# Shaping a nanobody against a copper chaperone

The target is a copper chaperone from Actinomycetes, or possibly one domain of it.

Target sequence: MSETRLYTVTGMTCGHCEAAVRSELTEVVGIESVSVSAESGALTVDIAEGVDLADQTIYNAVDEAGYSAERVR

Starting nanobody (VHH, 121 residues): EVQLVESGGGLVQPGGSLRLSCAASGRTFSLLAMGWFRQAPGKGRELVASIRLIGGRTYYPDSVEGRFTISRDNAKRMVYLQMNSLRAEDTAVYYCAAQQLIGGSRPIIYWGQGTQVTVSS

Backbone model:
């Protein structure tokens, strides 16, 4: 069963920011889907069935894009 | 389709070293990243190392940092995992994995068959 996680991303101001976050996260092995909104700061990540990814993996990817994430649920 | 084949697993004593290899074949030209996962019985597949195929940036969780090293061949079709200072808790089936984008935005993940690593005295 896949897992869906919600994060809040701070520092995004435009659609180009969304693309940077998406690009970094889609290169994380084990992530099946990324939905991000600069307008709301919402980041939704779907993790492949049977895969156990630490939140730190997502935090690192968002940080590489130039922003900060915090897990909501 | 991409096919991944692991090799190099085996039985090793605590404190020992082992090197895993992963050969990728098929439509590999659009792979974004490769990595190693491990799975102990009754648990999920835990990421233990990954490498971005453009730029070569690596990631390790704390549980293996300083002990495991991921590297790739210059041809970018082979990926290795050097495992040093092995402990009993490293015992697991190790899987090679690769991530590719479909249509520029939809990730798909490929898995190898797995290779057993057993750390026991």
């Amino acid at each position: 069963m896949s897992e869906t996680r919600l994060y809040t991303v701070t520092g995004m101001t435009c659609g180009h920011c969304e693309a940077a976050v998406r690009s970094e996260l889609t290169e994380v092995v084990g992530i099946e889907s990324v939905s991000v909104s600069a307008e709301s700061g919402a980041l939704t990540v779907d993790i492949a069935e049977g895969v156990d990814l630490a939140d730190q993996t997502i935090y690192n990817a968002v940080d590489e894009a130039g922003y900060s994430a915090e897990r909501v649920r | 389709e991409v096919q991944l084949v692991e090799s190099g697993g085996g039985l090793v004593q605590p404190g020992g070293s082992l090197r895993l290899s992963c050969a990728a074949s098929g439509r590999t030209f659009s792979l974004l990243a490769m990595g190693w996962f491990r799975q102990a019985p009754g648990k999920g597949r835990e990421l233990v190392a990954s490498i971005r195929l453009i730029g070569g940036r690596t990631y390790y969780p704390d549980s293996v940092e300083g002990r495991f090293t991921i590297s790739r061949d210059n041809a970018k079709r082979m990926v290795y995992l050097q495992m040093n200072s092995l402990r009993a808790e490293d015992t697991a089936v190790y899987y090679c994995a690769a991530q590719q984008l479909i249509g520029g935005s939809r990730p798909i993940i490929y898995w190898g068959q797995g290779t057993q690593v057993t750390v026991s005295s």

The site runs from a target helix bearing Arg22, Glu24, Thr26 and Glu27, through the Val28 to Ile31 loop, into a strand from Glu32 to Val34. It also includes the Ala48 to Leu53 loop and helical residues Thr57, Asn60 and Glu64.

Numbering is sequential along each chain, with no antibody scheme. Every mutation is in the nanobody and is judged against the best design so far, called the working design. All structures and effects are computed predictions of the interface, not measurements.

## CDR1 and CDR3 along the helix and loop

What does A33L/Q99W do to affinity for the target?

It sharply reduces predicted affinity, and no reliable pose emerges. In the starting nanobody, Ala33 only grazes the target's Glu27 and Val29, while Gln99 rests on target Val29 and hydrogen-bonds to the backbone of Thr26, Val28, Gly30 and Ile31. Tryptophan cannot reproduce that network, and both replacements add bulk, so either could be responsible.

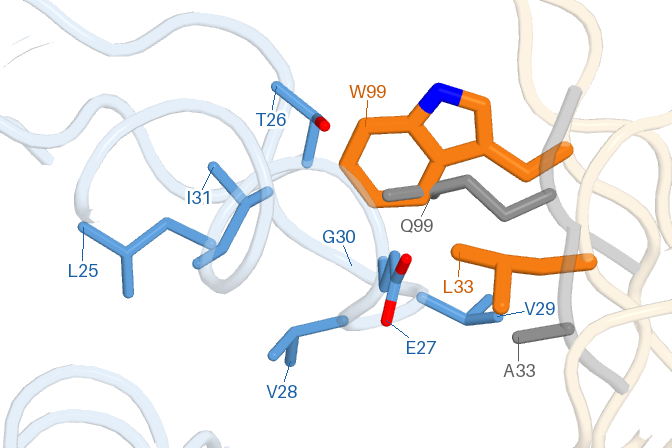
A33L/Q99W beside target residues Leu25 to Ile31, with old side chains gray, new ones orange and the target blue. In every panel, a dashed line is a polar contact in that particular model; the text goes by what most predictions agree on, which may be fewer bonds.

Does L32F make this nanobody a better binder?

No, it is predicted to be about the same. Leu32 in CDR1 lies against the target's Glu27, whereas phenylalanine finds no lasting contact. Elsewhere, hydrogen bonds are both lost and gained: the nanobody's Tyr59, for example, trades target Thr57 for Glu24. These changes may cancel out.

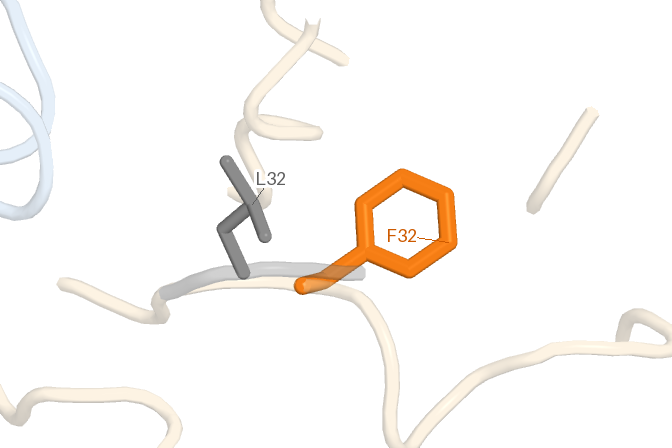
L32F, with the old nanobody laid onto the new pose and no target residue close enough to draw.

What is the call on L32I: keep, cut or indifferent?

Indifferent; modelled binding is flat. Isoleucine is as large and nonpolar as leucine and meets the target's Glu27 in the same way. Leu32 stays.

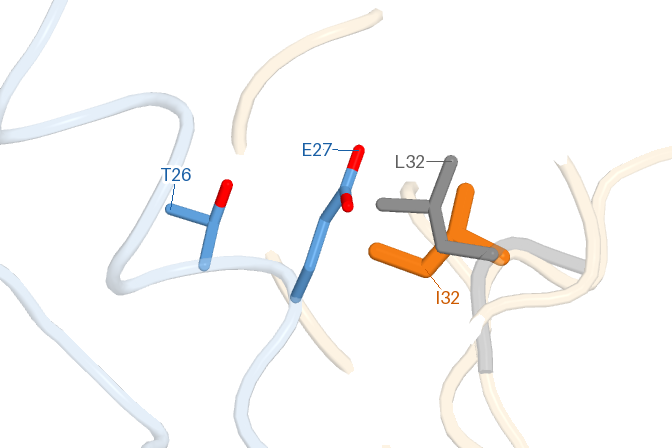
L32I beside target Thr26 and Glu27.

## CDR3 at the strand, and the CDR2 arginines

True or false: relative to the working design, P107L would favor binding.

True, by prediction. Pro107 in CDR3 touches the target's Thr26 and Glu32. Leucine retains both and also reaches Ile31, plausibly covering more nonpolar surface between helix and strand. P107L joins the working design.

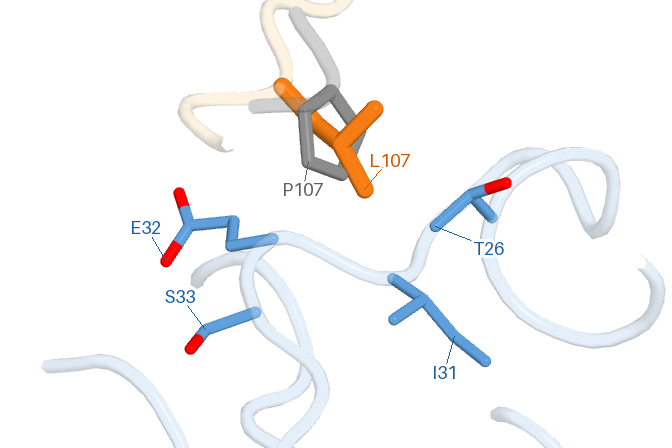
P107L beside target Thr26, Ile31, Glu32 and Ser33.

Should R52H/L107Q be prioritized when choosing binders to make?

No; predicted binding falls. Arg52 in CDR2 forms salt bridges with the target's Glu24 and Glu27. Histidine, shorter and mostly neutral, retains only packing and a hydrogen bond with Glu27. Gln107 stops packing against target Ile31 and Glu32 but pairs with the Glu32 backbone. This round alone cannot apportion the loss.

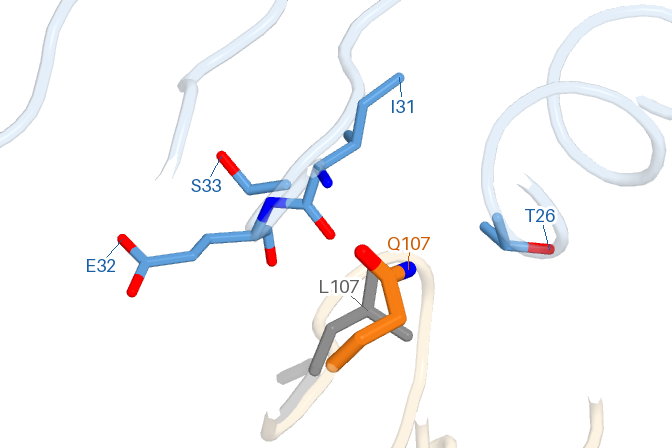
The L107Q mutation beside target Thr26, Ile31, Glu32 and Ser33.

What does I109D do to affinity?

It greatly reduces predicted affinity, leaving no dependable pose. Ile109 in CDR3 sits against the target's Gly30. With no side chain, glycine exposes a stretch of backbone that a nonpolar group can cover. Aspartate probably pays heavily to shed water there, with no positive partner in return.

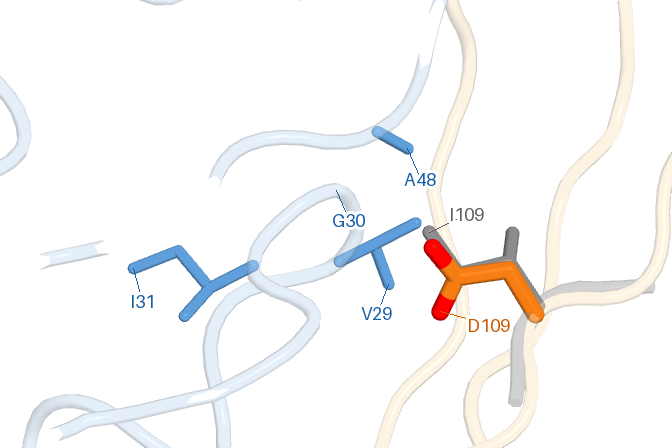
I109D beside target Val29, Gly30, Ile31 and Ala48.

Does L107Q alone make a better binder?

No, it is computed to be no different, so Leu107 stays. Glutamine still touches the target's Thr26 and Glu32, and replaces the Ile31 packing with a hydrogen bond to that residue's backbone. Its own backbone pairs with Glu32, and nanobody Ser105 engages target Arg22. Since this mutation is tolerated, R52H probably caused the earlier paired loss.

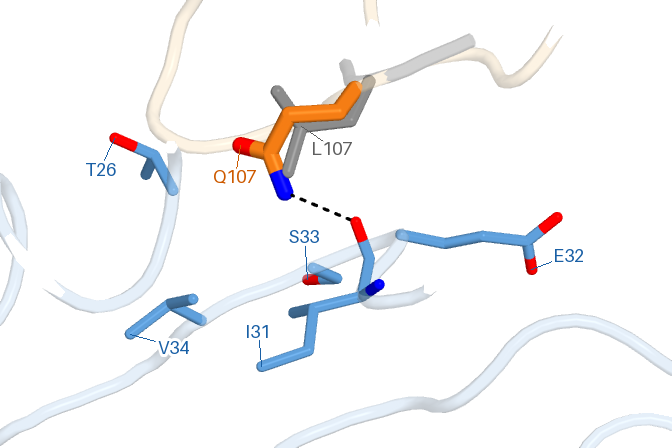
L107Q beside target Thr26 and Ile31 to Val34.

Keep, cut or indifferent on L107D?

Cut; predicted binding is far worse. Aspartate loses all of leucine's packing against target Thr26, Ile31 and Glu32, making only a backbone pairing with Glu32. A short acid beside a glutamate is likely a poor match, and a new salt bridge from nanobody Arg106 to that glutamate does not compensate.

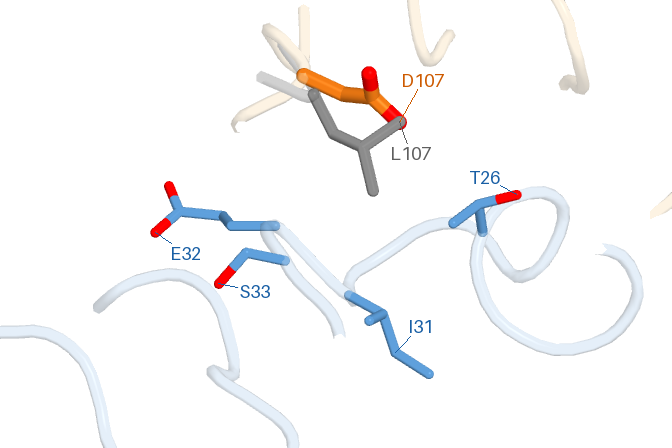
L107D beside target Thr26, Ile31, Glu32 and Ser33.

True or false: L107H would favor binding.

False; it is expected to disfavor binding. Histidine touches the target's Thr26 and Glu32 and hydrogen-bonds to the backbone of Ile31 and Glu32, but gives up the Ile31 packing. Glutamine makes a similar trade harmlessly, so the rigid ring may be what fits less well.

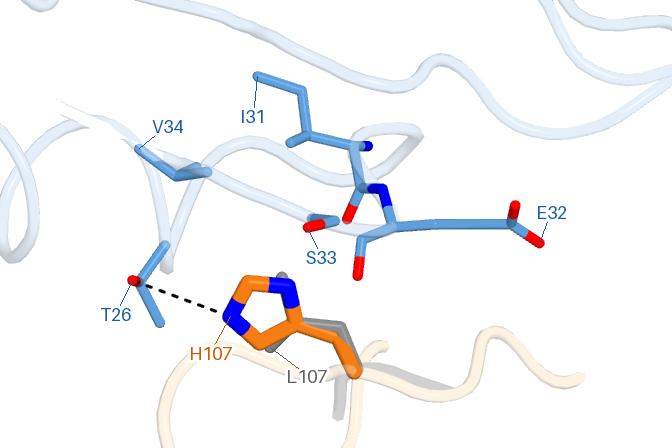
L107H beside target Thr26 and Ile31 to Val34.

## Around the CDR1 and CDR3 contacts

Should S30N be prioritized?

There is no particular reason to; predicted binding is essentially unchanged. Neither serine nor asparagine at this CDR1 position holds a contact with the target, so Ser30 stays.

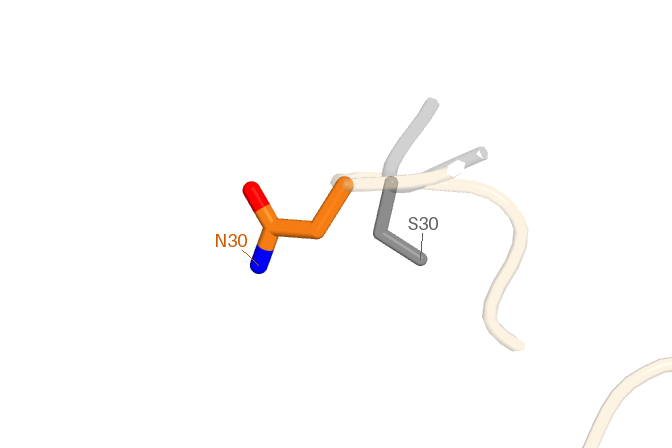
S30N, with no target residue close enough to draw.

What does I108H do to affinity?

It raises predicted affinity and enters the working design. Neither isoleucine nor histidine here in CDR3 steadily touches the target, so direct contacts do not explain the gain. Nanobody Ser105 now leans on target Arg22, which hints at an indirect effect on the loop's shape.

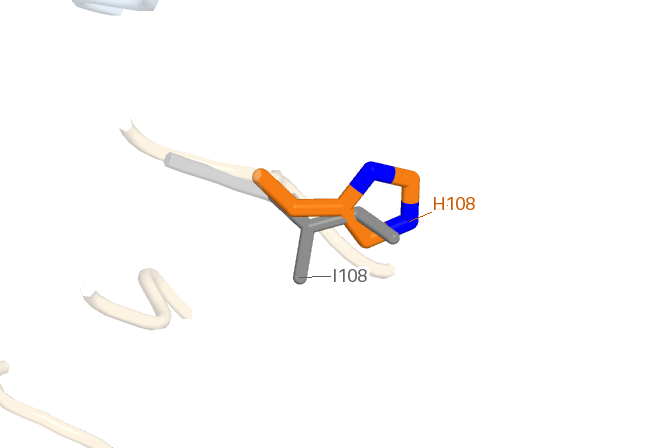
I108H, with no target residue close enough to draw.

Does L107K make a better binder?

No, the prediction is a much worse one. In the current working design, Leu107 contacts target Thr26, Ile31 and Glu32 and pairs with the Glu32 backbone. Lysine loses that pairing and the Ile31 contact, and hydrogen-bonds to the Thr26 backbone without forming a salt bridge to Glu32. A nearby acid apparently does not make this a good place for positive charge.

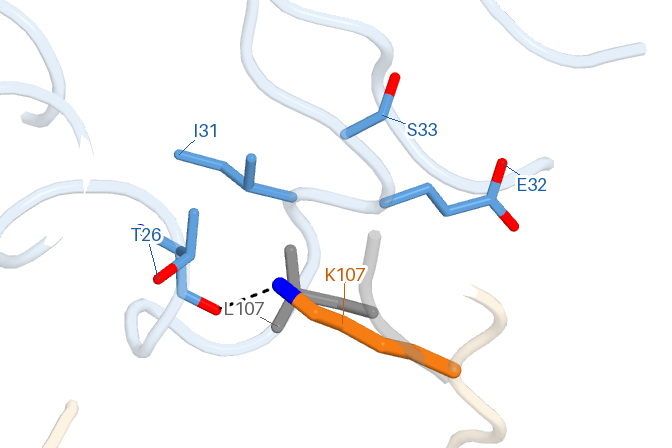
L107K beside target Thr26, Ile31, Glu32 and Ser33.

What is the call on G35F?

Cut; modelled binding worsens drastically, and no credible pose remains. Gly35, at the end of CDR1, just brushes the target's Val29. A phenyl ring probably takes up the space that the target's loop needs.

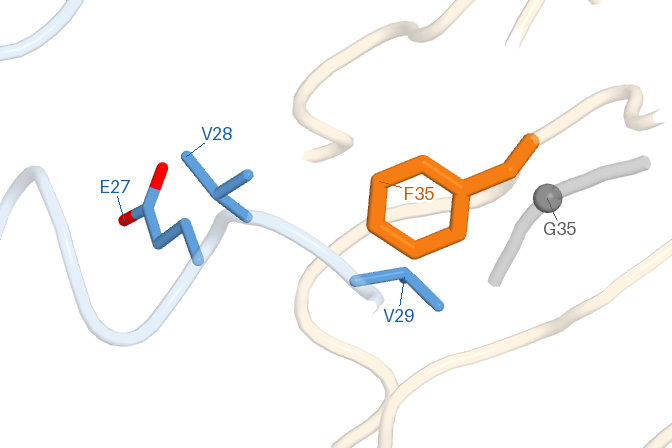
G35F beside target Glu27, Val28 and Val29.

## CDR2 facing the glutamates

True or false: R52Y/R57H would favor binding.

False; it is predicted to disfavor binding strongly. Arg52 forms salt bridges with target Glu24 and Glu27, and Arg57 with Glu24 and Glu64. Tyr52 merely rests against Glu27, and His57 holds no contact. Losing both positive charges from this acidic patch is the likely cause, though their separate shares are unknown.

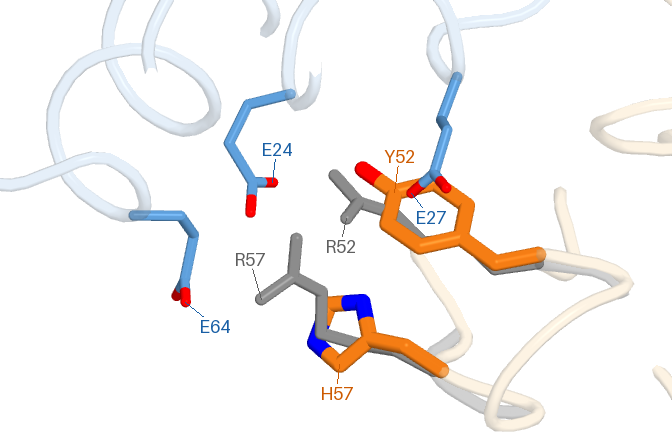
R52Y/R57H beside target Glu24, Glu27 and Glu64.

## The loops around Thr26

Should L107Y be prioritized?

No; computed binding falls steeply. Tyrosine keeps leucine's contacts, hydrogen-bonds to target Thr26 and extends to Ser33. However, nanobody Ser105 loses a hydrogen bond to the target's Val34 backbone, and nanobody Leu32 leaves Glu27. The large ring may displace its neighbors, so more contacts need not mean a better fit.

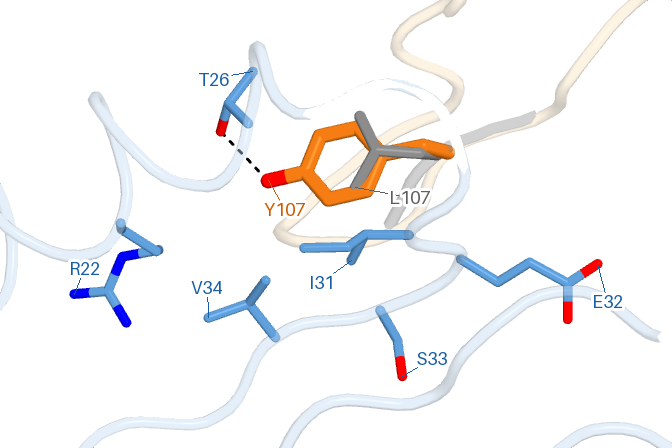
L107Y beside target Arg22, Thr26 and Ile31 to Val34.

What does G104T/L107I do to affinity?

It reduces predicted affinity. Ile107 has the same target partners as leucine, and Thr104 skims target Arg22 and Thr26 where glycine had no regular contact. Nanobody Ser105 loses packing and a hydrogen bond with target Val34. Both new side chains branch next to the backbone and could constrain CDR3, but neither can be singled out.

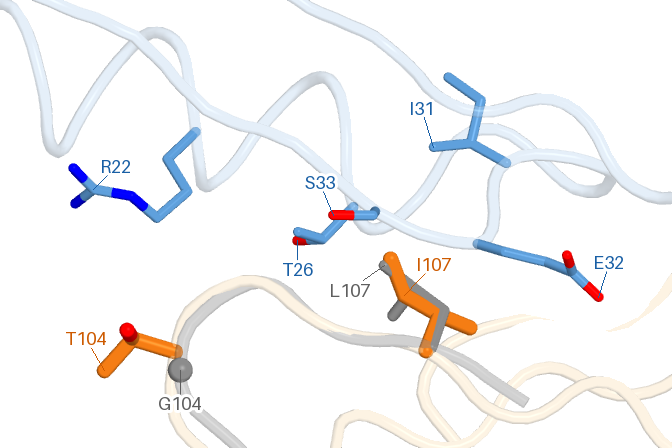
G104T/L107I beside target Arg22, Thr26, Ile31, Glu32 and Ser33.

Does L32Y make a better binder?

No, a far worse one by prediction. Leu32 now touches the target's Thr26 and Glu27, and tyrosine holds neither. Yet phenylalanine also lost contact, in the starting design, at little cost. The added hydroxyl or the changed CDR3 may matter; the contacts do not settle it.

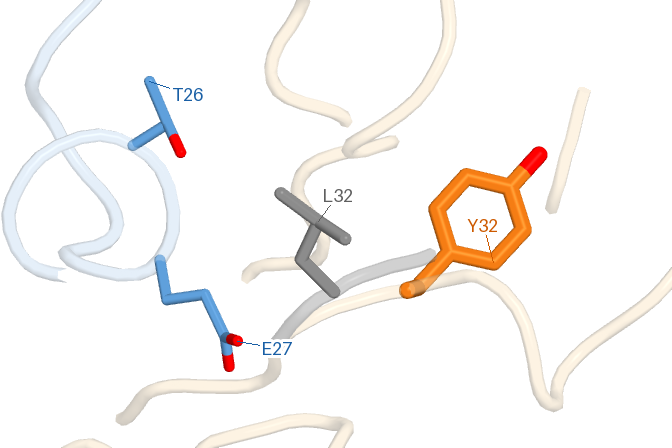
L32Y beside target Thr26 and Glu27.

Keep, cut or indifferent on S105N/L107V?

Cut; predicted binding worsens. Asn105 preserves serine's contact with target Arg22 and its hydrogen bonds to Val34, but no longer packs against that valine. The shorter Val107 misses target Ile31. Both thin the packing along the strand, and either might account for the decline.

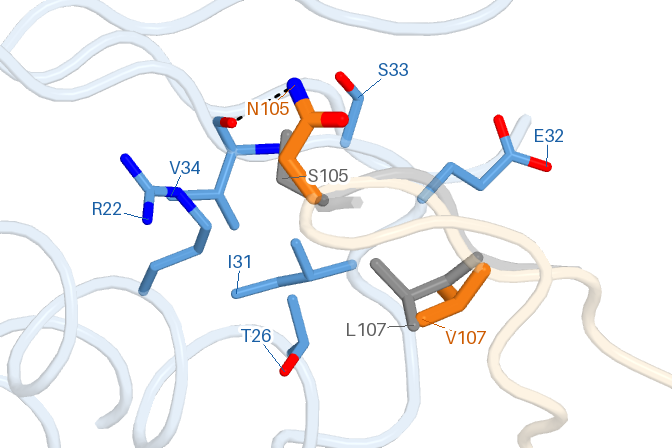
S105N/L107V beside target Arg22, Thr26 and Ile31 to Val34.

True or false: Q99N/G104D would favor binding.

True, in the prediction, and both mutations are carried forward. The contacts offer little explanation. Asn99 retains the hydrogen bond to the target's Thr26 backbone but drops those to Val28 and Ile31, along with the Val29 contact. Asp104 lightly touches target Arg22 and Thr26, and may benefit from the arginine's charge, although no salt bridge appears. Nanobody Leu101 gains contact with Thr26, while Arg52 loses its salt bridge to Glu27. The credit belongs to the pair.

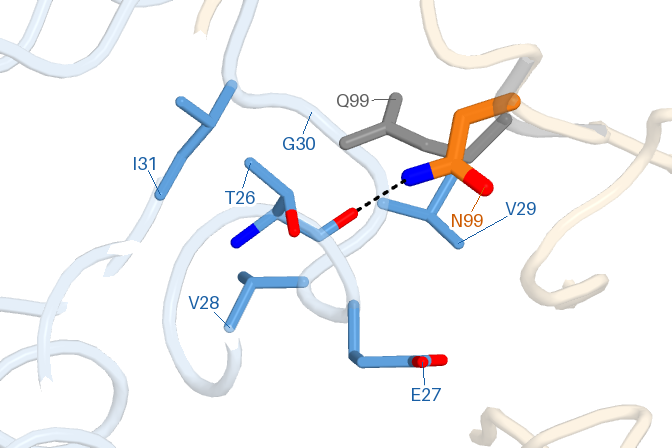
The Q99N mutation beside target residues Thr26 to Ile31.

## What the target wants

The best design overall carries Q99N/G104D/P107L/I108H. It has a confidently modelled interface and is predicted to bind far better than the starting nanobody.

Final sequence: EVQLVESGGGLVQPGGSLRLSCAASGRTFSLLAMGWFRQAPGKGRELVASIRLIGGRTYYPDSVEGRFTISRDNAKRMVYLQMNSLRAEDTAVYYCAANQLIGDSRLHIYWGQGTQVTVSS

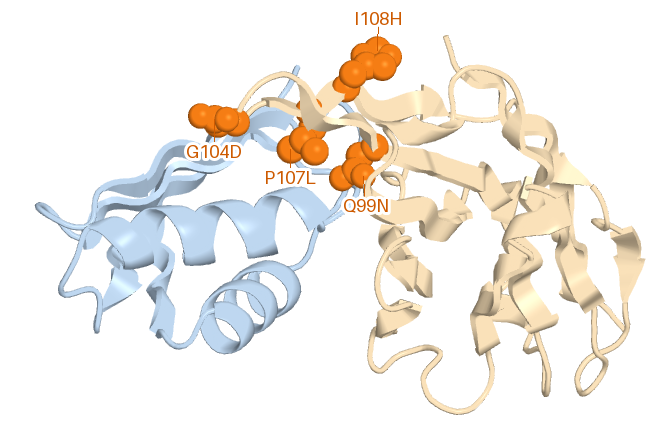
The whole final complex, with the target pale blue, the nanobody pale orange and side chains that differ from the start as orange spheres.

The predictions favor a CDR3 that follows the target's strand, with nanobody Ser105 and Leu107 pairing backbone to backbone with target Val34 and Glu32. Position 107 suits a medium, flexible, uncharged side chain: leucine, or about equally glutamine. Charges of either sign and aromatic rings fare worse, as do isoleucine and valine in the pairs tried. Nonpolar Ile109 covers target Gly30, where an acid is strongly disfavored. His108 and the Asn99/Asp104 pair help for less certain reasons.

In CDR2, the predictions favor keeping Arg52 and Arg57 against the target's Glu24, Glu27 and Glu64. In CDR1, they favor leucine or isoleucine at 32, avoiding tyrosine, and glycine at 35. Added bulk at 33 and 99 together is also disfavored.

The nanobody's framework completes the interface, with Phe37, Leu47 and Trp111 against target Val29, Leu53 and Val51 respectively, and the Arg45 backbone bonded to target Gly50 and Asp52. These positions are untested, but their contacts suggest keeping a nonpolar face toward the target's loops.